Engineer: The target is a metal-binding protein from Pseudomonadota: MRRPLLALALGLGLAGVAAAESATLTVHKDPNCGCCGAWVEHMTAAGFRVEVRNTHDLVSVKQAHGVPRGLASCHTAVIEGHVIEGHVPAEDVRRFLAEARSGEGLAVPGMPVGSPGMEVPGHGTDDYQVVRFRAGESGGEVYSRHP

The starting binder is: RRLLRRLERDFREFLEFMREFRRRMRDAYRNGRYGRTYTFTFGGRTFTFTDDDGSYYPPFSSIFEIFRTLYRLLQ

A model of the two together, with the target as the first chain:
Amino acid sequence: MRRPLLALALGLGLAGVAAAESATLTVHKDPNCGCCGAWVEHMTAAGFRVEVRNTHDLVSVKQAHGVPRGLASCHTAVIEGHVIEGHVPAEDVRRFLAEARSGEGLAVPGMPVGSPGMEVPGHGTDDYQVVRFRAGESGGEVYSRHP
Amino acid sequence: RRLLRRLERDFREFLEFMREFRRRMRDAYRNGRYGRTYTFTFGGRTFTFTDDDGSYYPPFSSIFEIFRTLYRLLQ
């Protein structure tokens, strides 16, 4: 009974970690997608818990999650019910999850050179945008710009 | 040598192809207007993609991986 504050601090720390960092980022990708795998490594290095689901039917995954056709990329991920489409930088995902509303997602359309997982030595970084969208809707807004 | 220069040229063309595709899809999304057919020429082959036909995305990741593999083999 001499250290009730230590037990309280440990309890708060464990609860915070379990609630915040136990959420799984499920990544759907073609088994042979190297840039998708490199993005998975980027997200893992940033502290996300990642589970990979290899599939040859990404069309069905994108349809089920309401990914807009014009925002599509080579892989589709889901975390806490939010779609993360393509090579979205981990910092954008982390910031988004702190503020996201139900039905919202982020996308990096296509495979911009220099986006996370698409680094190509000697080719720099394309200008690209992270787009915030609502599943099944047209329209959306620029969430961040890169570089 | 000659193979590496051709490979680098084809790779640059592929990257520009991806940039153009992304630009057009972003315009389609921004305007809410799909149903266009896009024709892309790369490495002497023609690829067709329709943005409203149930296909979401060309096999860019597969093509990109082929280039990466060829670079490794030619070293």

Analyst: Every structure and binding verdict here is predicted from a modelled interface, not measured.

Engineer: After R26L, Y34L, G54P and S61A, does the binder attach better?

Analyst: Yes, it is predicted to, and this becomes the current lead. Leu26 in the first helix reaches target Pro109, loop residue Pro54 meets target Lys62, and Ala61 in the second helix only grazes target Cys33 and Met111. Leu34 gives up a hydrogen bond to target Gly70. Added nonpolar contact may help, but no swap is isolated.

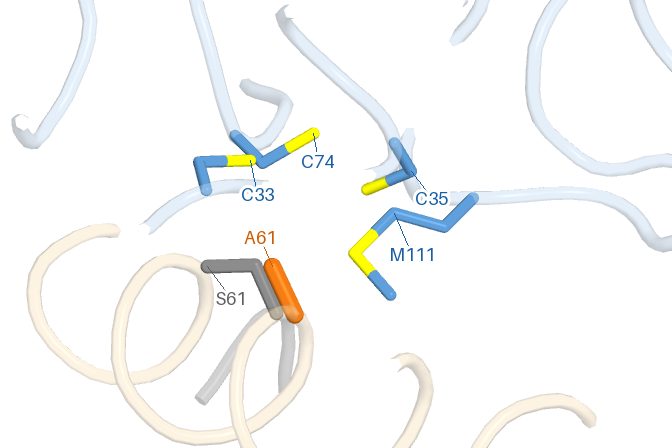
S61A near target Cys33, Cys35, Cys74 and Met111, with the old side chain gray, the new orange and the target blue. The close-ups each come from a single predicted structure, whose polar contacts are dashed; a bond that most other predictions lack is treated as absent in the text.

Engineer: Do D52S, P54A, F64V and E65S strengthen or weaken the complex?

Analyst: They weaken it in the model. Second-helix Phe64 covers target Cys35, Met118 and Val120, a greasy patch valine hardly reaches. The binder's loop also loosens from target Arg69 and Lys62. Ser65's hydrogen bond to target Gly34 apparently cannot compensate.

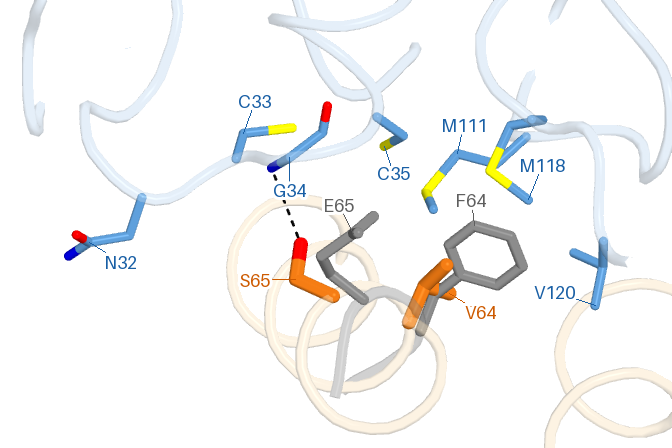
F64V and E65S near target Gly34, Cys35, Met118 and Val120.

Engineer: How would binding shift with Y57D and S62D?

Analyst: It would likely weaken. Second-helix Tyr57 lies against target Ala72, Ser73, Cys74, Gly110 and Met111, contacts the aspartate loses here. Binder Asp62 also approaches target Asp30, where like charges may repel.

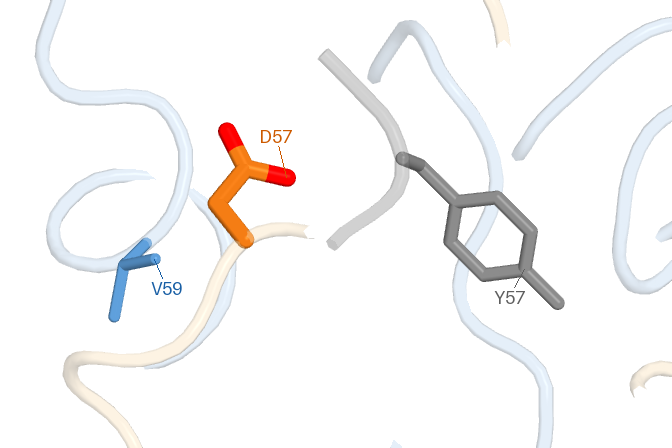
Y57D near target Val59, with the old binder laid onto the new pose.

Engineer: Is attachment better after R22K, R30K, A61S and E65R?

Analyst: No, it is predicted to be far worse. First-helix Arg22 rests on target Pro109, Gly110 and Pro112 and hydrogen-bonds to the Asp127 backbone. Lysine keeps only Pro109, suggesting charge alone cannot replace arginine's broad, flat tip. Lys30 still bonds to target Gln129, while Ser61 and Arg65 may share the blame.

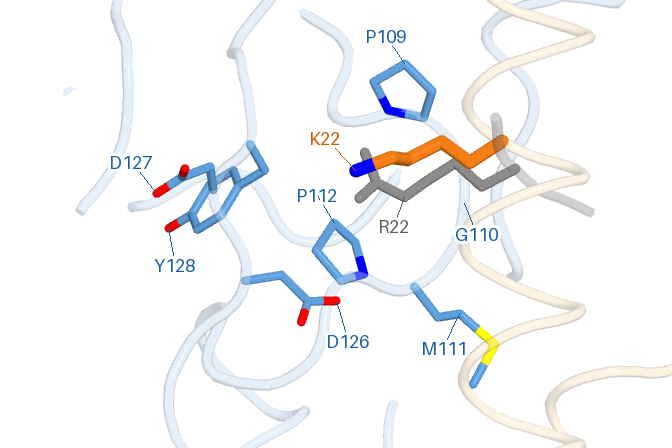
R22K near target Pro109, Gly110, Pro112 and Asp127.

Engineer: Do Y57S and R68L strengthen or weaken the complex?

Analyst: The prediction is weaker. Serine loses the tyrosine's contacts, and leucine cannot make second-helix Arg68's hydrogen bonds to the backbone of target Gly117 and Glu119. Either loss could matter.

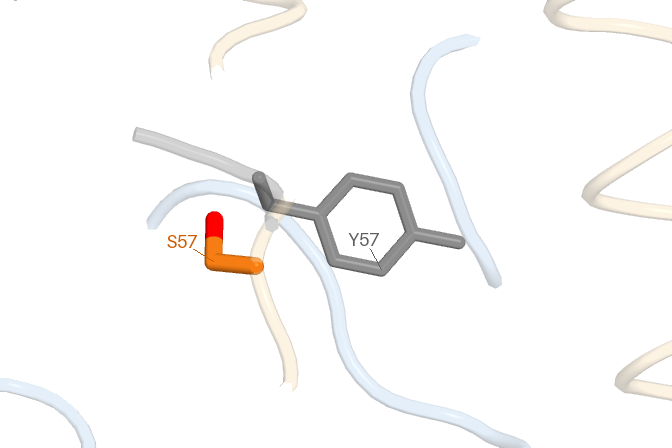
Y57S, with the old binder laid onto the new pose and no target residue close enough to draw.

Engineer: How would binding shift with L4K, P54V, Y57N and E65D?

Analyst: It would probably weaken. Binder Asn57 hydrogen-bonds to the target's Cys74 backbone, and Asp65 to that of Gly34 and Cys35, perhaps too little to replace the ring's packing. Val54 moves from target Lys62 to Ala72, and Lys4 stays off the interface.

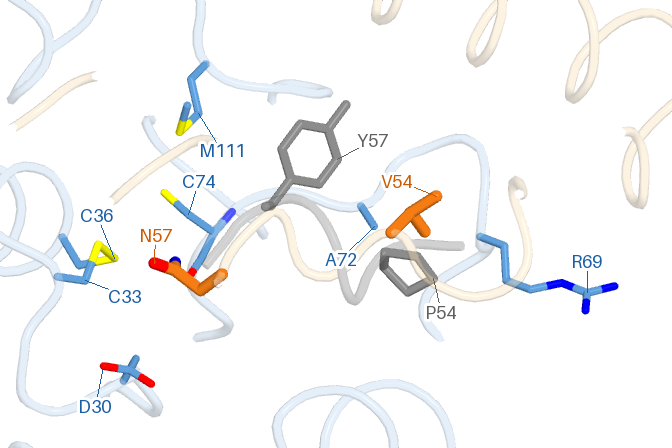
Y57N and P54V near target Arg69, Ala72, Cys74 and Met111.

Engineer: Does the binder attach better after R19A and F64W?

Analyst: No, the prediction is far worse, with no reliable bound arrangement. Alanine removes first-helix Arg19's salt bridge to target Asp126, and tryptophan may be too bulky for Phe64's patch. Both explanations are inferences.

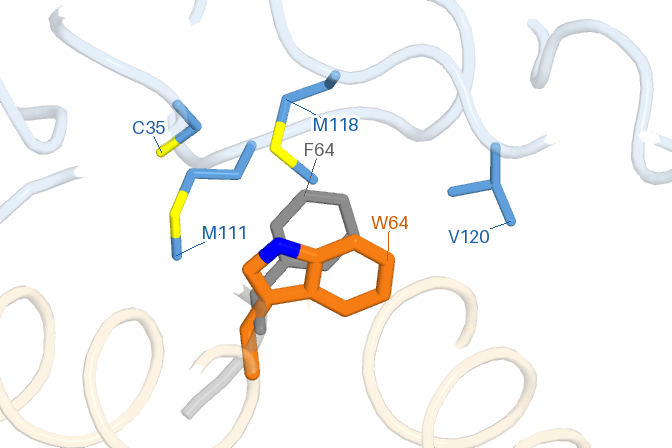
F64W near target Cys35, Met111, Met118 and Val120.

Engineer: Do M25R and Y57D strengthen or weaken the complex?

Analyst: They strengthen it in the model, and both enter the current lead. First-helix Arg25 keeps methionine's contact with target Gly70 and adds hydrogen bonds to the Arg69 and Ala72 backbone. Asp57 touches target Cys74, though it sits near the like-charged Asp30. Since Y57D loses ground alongside S62D, its partner seems to matter, and arginine's new bonds may offset the missing ring.

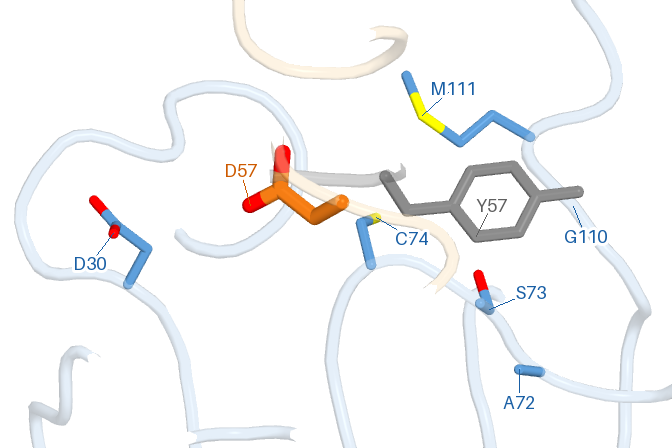
Y57D near target Asp30, Ala72, Cys74 and Met111.

Engineer: How would binding shift with R30E, F64Y, E65A and R68H?

Analyst: It would likely weaken. Glu30 loses the hydrogen bond to target Gln129, and binder positions 64, 65 and 68 make no lasting contact. Tyrosine's hydroxyl may suit the greasy patch poorly.

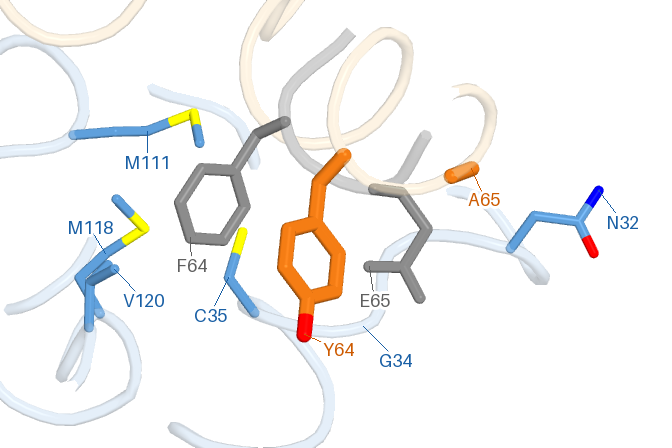
F64Y and E65A near target Gly34, Cys35, Met118 and Val120.

Engineer: Is attachment better after Y29F and P54D?

Analyst: No, it is predicted to be about as before, so neither is kept. First-helix Phe29 retains tyrosine's packing on target Pro68, Gly70, Leu71, Ser138 and Gly139 without the hydrogen bond to Gly139, suggesting the hydroxyl is dispensable. Asp54 still touches target Arg69.

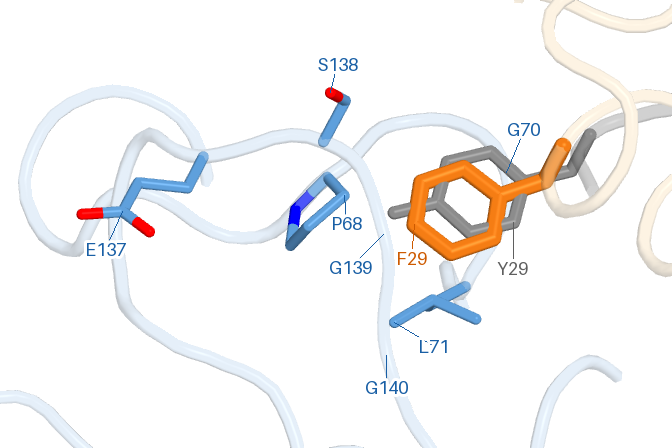
Y29F near target Pro68, Gly70, Leu71, Ser138 and Gly139.

Engineer: Do L15M, R23M, R25V and Y29D strengthen or weaken the complex?

Analyst: They weaken it greatly in the model. Asp29 abandons the ring's whole site, and Val25 cannot make arginine's hydrogen bonds, both plausible causes. Met15 keeps target Val113 but loses His123, while position 23 stays out of contact.

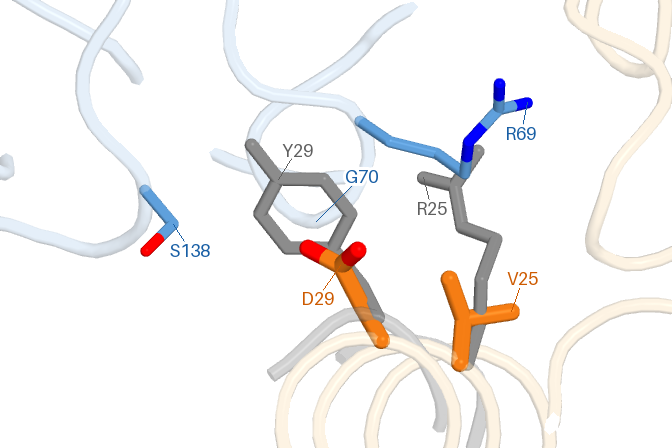
Y29D and R25V near target Arg69, Gly70 and Ser138, with the old binder laid onto the new pose.

Engineer: How would binding shift with L15M, M18A, R22Y and D57M?

Analyst: It would probably weaken sharply, and no dependable docking emerges. Tyrosine cannot supply Arg22's salt bridge to target Asp126, and Ala18 trims a side chain near target Met111, but the cause remains uncertain.

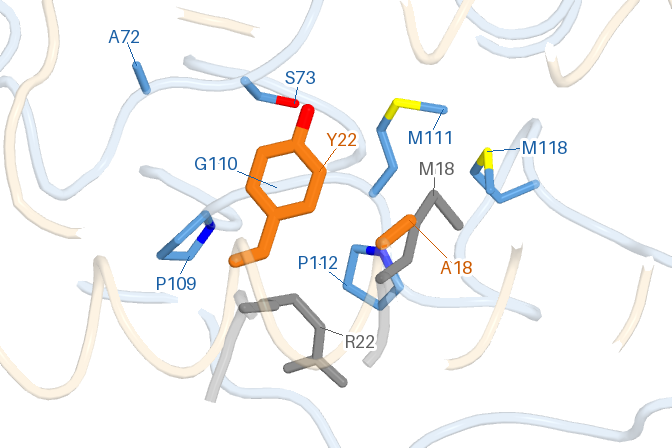
R22Y and M18A near target Pro109, Met111 and Pro112, with the variant laid onto the earlier design's pose.

Engineer: Does the binder attach better after G43L and P54D?

Analyst: No, less well by prediction. Loop position 43 stays off the target, and Asp54 gains a hydrogen bond to target Gln63 as binder Asp52 loses one to Arg69. The contacts don't clearly explain the decline.

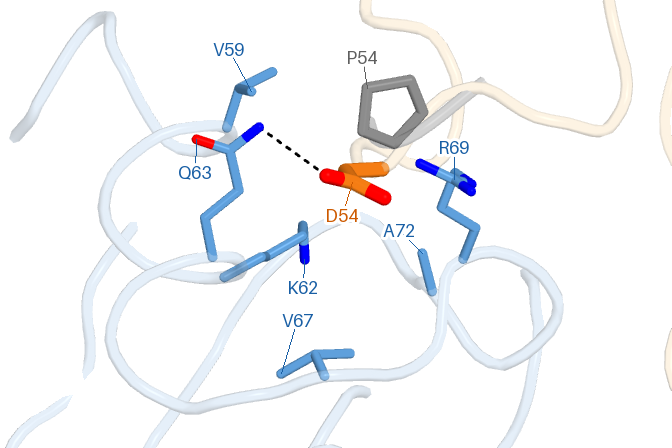
P54D near target Val59, Gln63 and Arg69.

Engineer: Do Y29F, P58E, E65D and R72L strengthen or weaken the complex?

Analyst: They are predicted to strengthen it, and all join the current lead. Phe29 preserves the ring's packing. Along the second helix, Glu58 meets target Leu58 despite the nearby acidic Asp30, Asp65 hydrogen-bonds to the target's Gly34 and Cys35 backbone, and Leu72 reaches target Pro121. The wider contact may help, though Y29F and E65D also appear in rounds without gains.

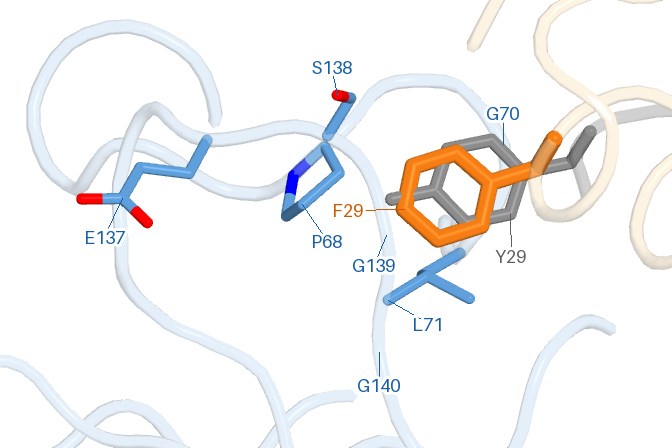
Y29F near target Pro68, Gly70, Leu71, Ser138 and Gly139.

Engineer: How would binding shift with F29L and A61Y?

Analyst: It would likely weaken greatly. Leu29 keeps target Gly70 and Leu71 but loses Pro68, Ser138 and Gly139. Tyr61 gains a hydrogen bond to target Asp30, yet its bulk may displace the binder, whose Arg22 loses its salt bridge.

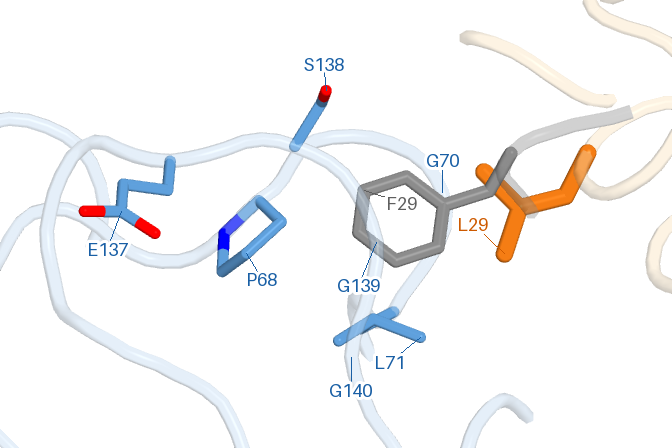
F29L near target Pro68, Gly70, Leu71, Ser138 and Gly139.

Engineer: Is attachment better after R22V and F64L?

Analyst: No, the prediction is far worse. Val22 loses target Pro112 and the Asp126 salt bridge, while Leu64 loses target Cys35 and Val120. Being hydrophobic seems insufficient without the original reach and shape.

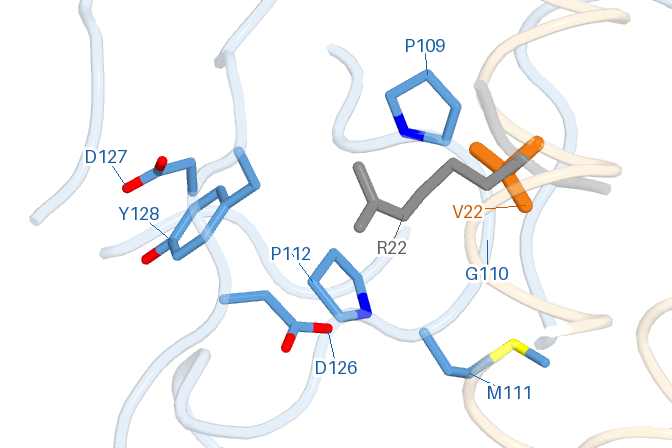
R22V near target Pro109, Pro112 and Asp126.

Engineer: Do R12K, R25M, D52G and D57N strengthen or weaken the complex?

Analyst: They weaken it in the model. Asn57 and Gly52 preserve their predecessors' contacts, and position 12 is peripheral. That points tentatively to Met25, which loses the hydrogen bond to target Ala72.

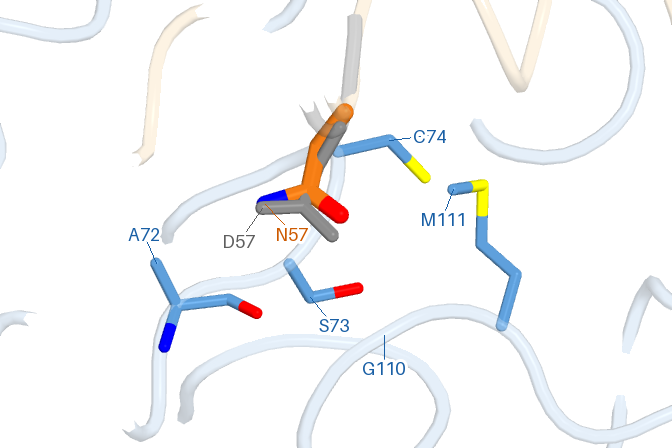
D57N near target Ser73, Cys74 and Met111.

Engineer: How would binding shift with F11Y, L15Y, L26M and F64Y?

Analyst: It would probably weaken considerably. Tyr11 and Tyr64 both leave target Val120, and Tyr64 also leaves Cys35. Tyr15 hydrogen-bonds to target Asp126 and Met26 packs on target Pro109 and Val131, but the added hydroxyls may disturb the nonpolar fit.

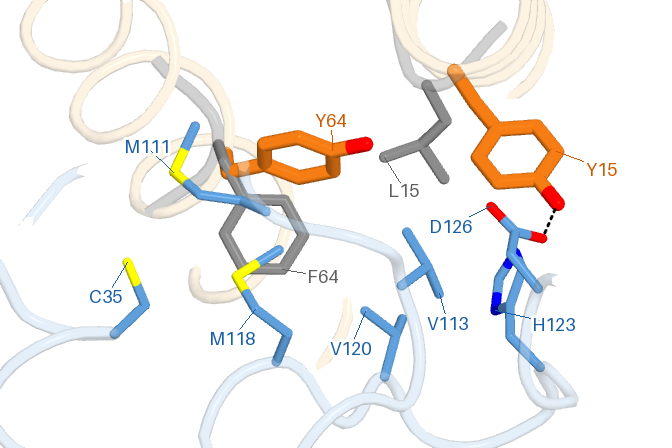
F64Y and L15Y near target Cys35, Val113, Val120 and Asp126.

Engineer: Which design comes out best?

Analyst: The one carrying R26L, Y34L, G54P, S61A, M25R, Y57D, Y29F, P58E, E65D and R72L. It has a confidently modelled interface and is predicted to bind far better than the start: RRLLRRLERDFREFLEFMREFRRRRLDAFRNGRLGRTYTFTFGGRTFTFTDDDPSYDEPFASIFDIFRTLYLLLQ

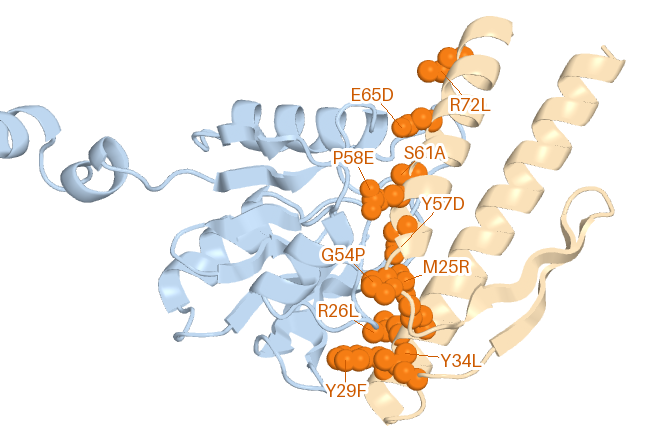
The final complex, with the target pale blue, the binder pale orange and side chains differing from the start as orange spheres.

Engineer: What does this target want from a binder?

Analyst: The swaps all come in groups, so individual preferences are inferred. The predictions favor an aromatic ring at binder position 29, against target Pro68 and Leu71, and phenylalanine at 64, over target Cys35, Met118 and Val120. Binder Phe11, Leu15 and Leu72 extend the nonpolar contact.

They also favor arginines at binder positions 19 and 22, beside target Asp126, and at 25 and 68, where they reach target backbone. Binder position 61 appears best as a small alanine, 54 as proline, and Asp65 suits the target's Gly34 and Cys35 backbone. Position 57 depends on context, accepting aspartate alongside Arg25.

The predictions argue against replacing Arg22 or Phe64, even with similar residues, removing the ring at 29, or putting bulk at 61. A new hydrogen bond seldom seems worth the loss of broad packing.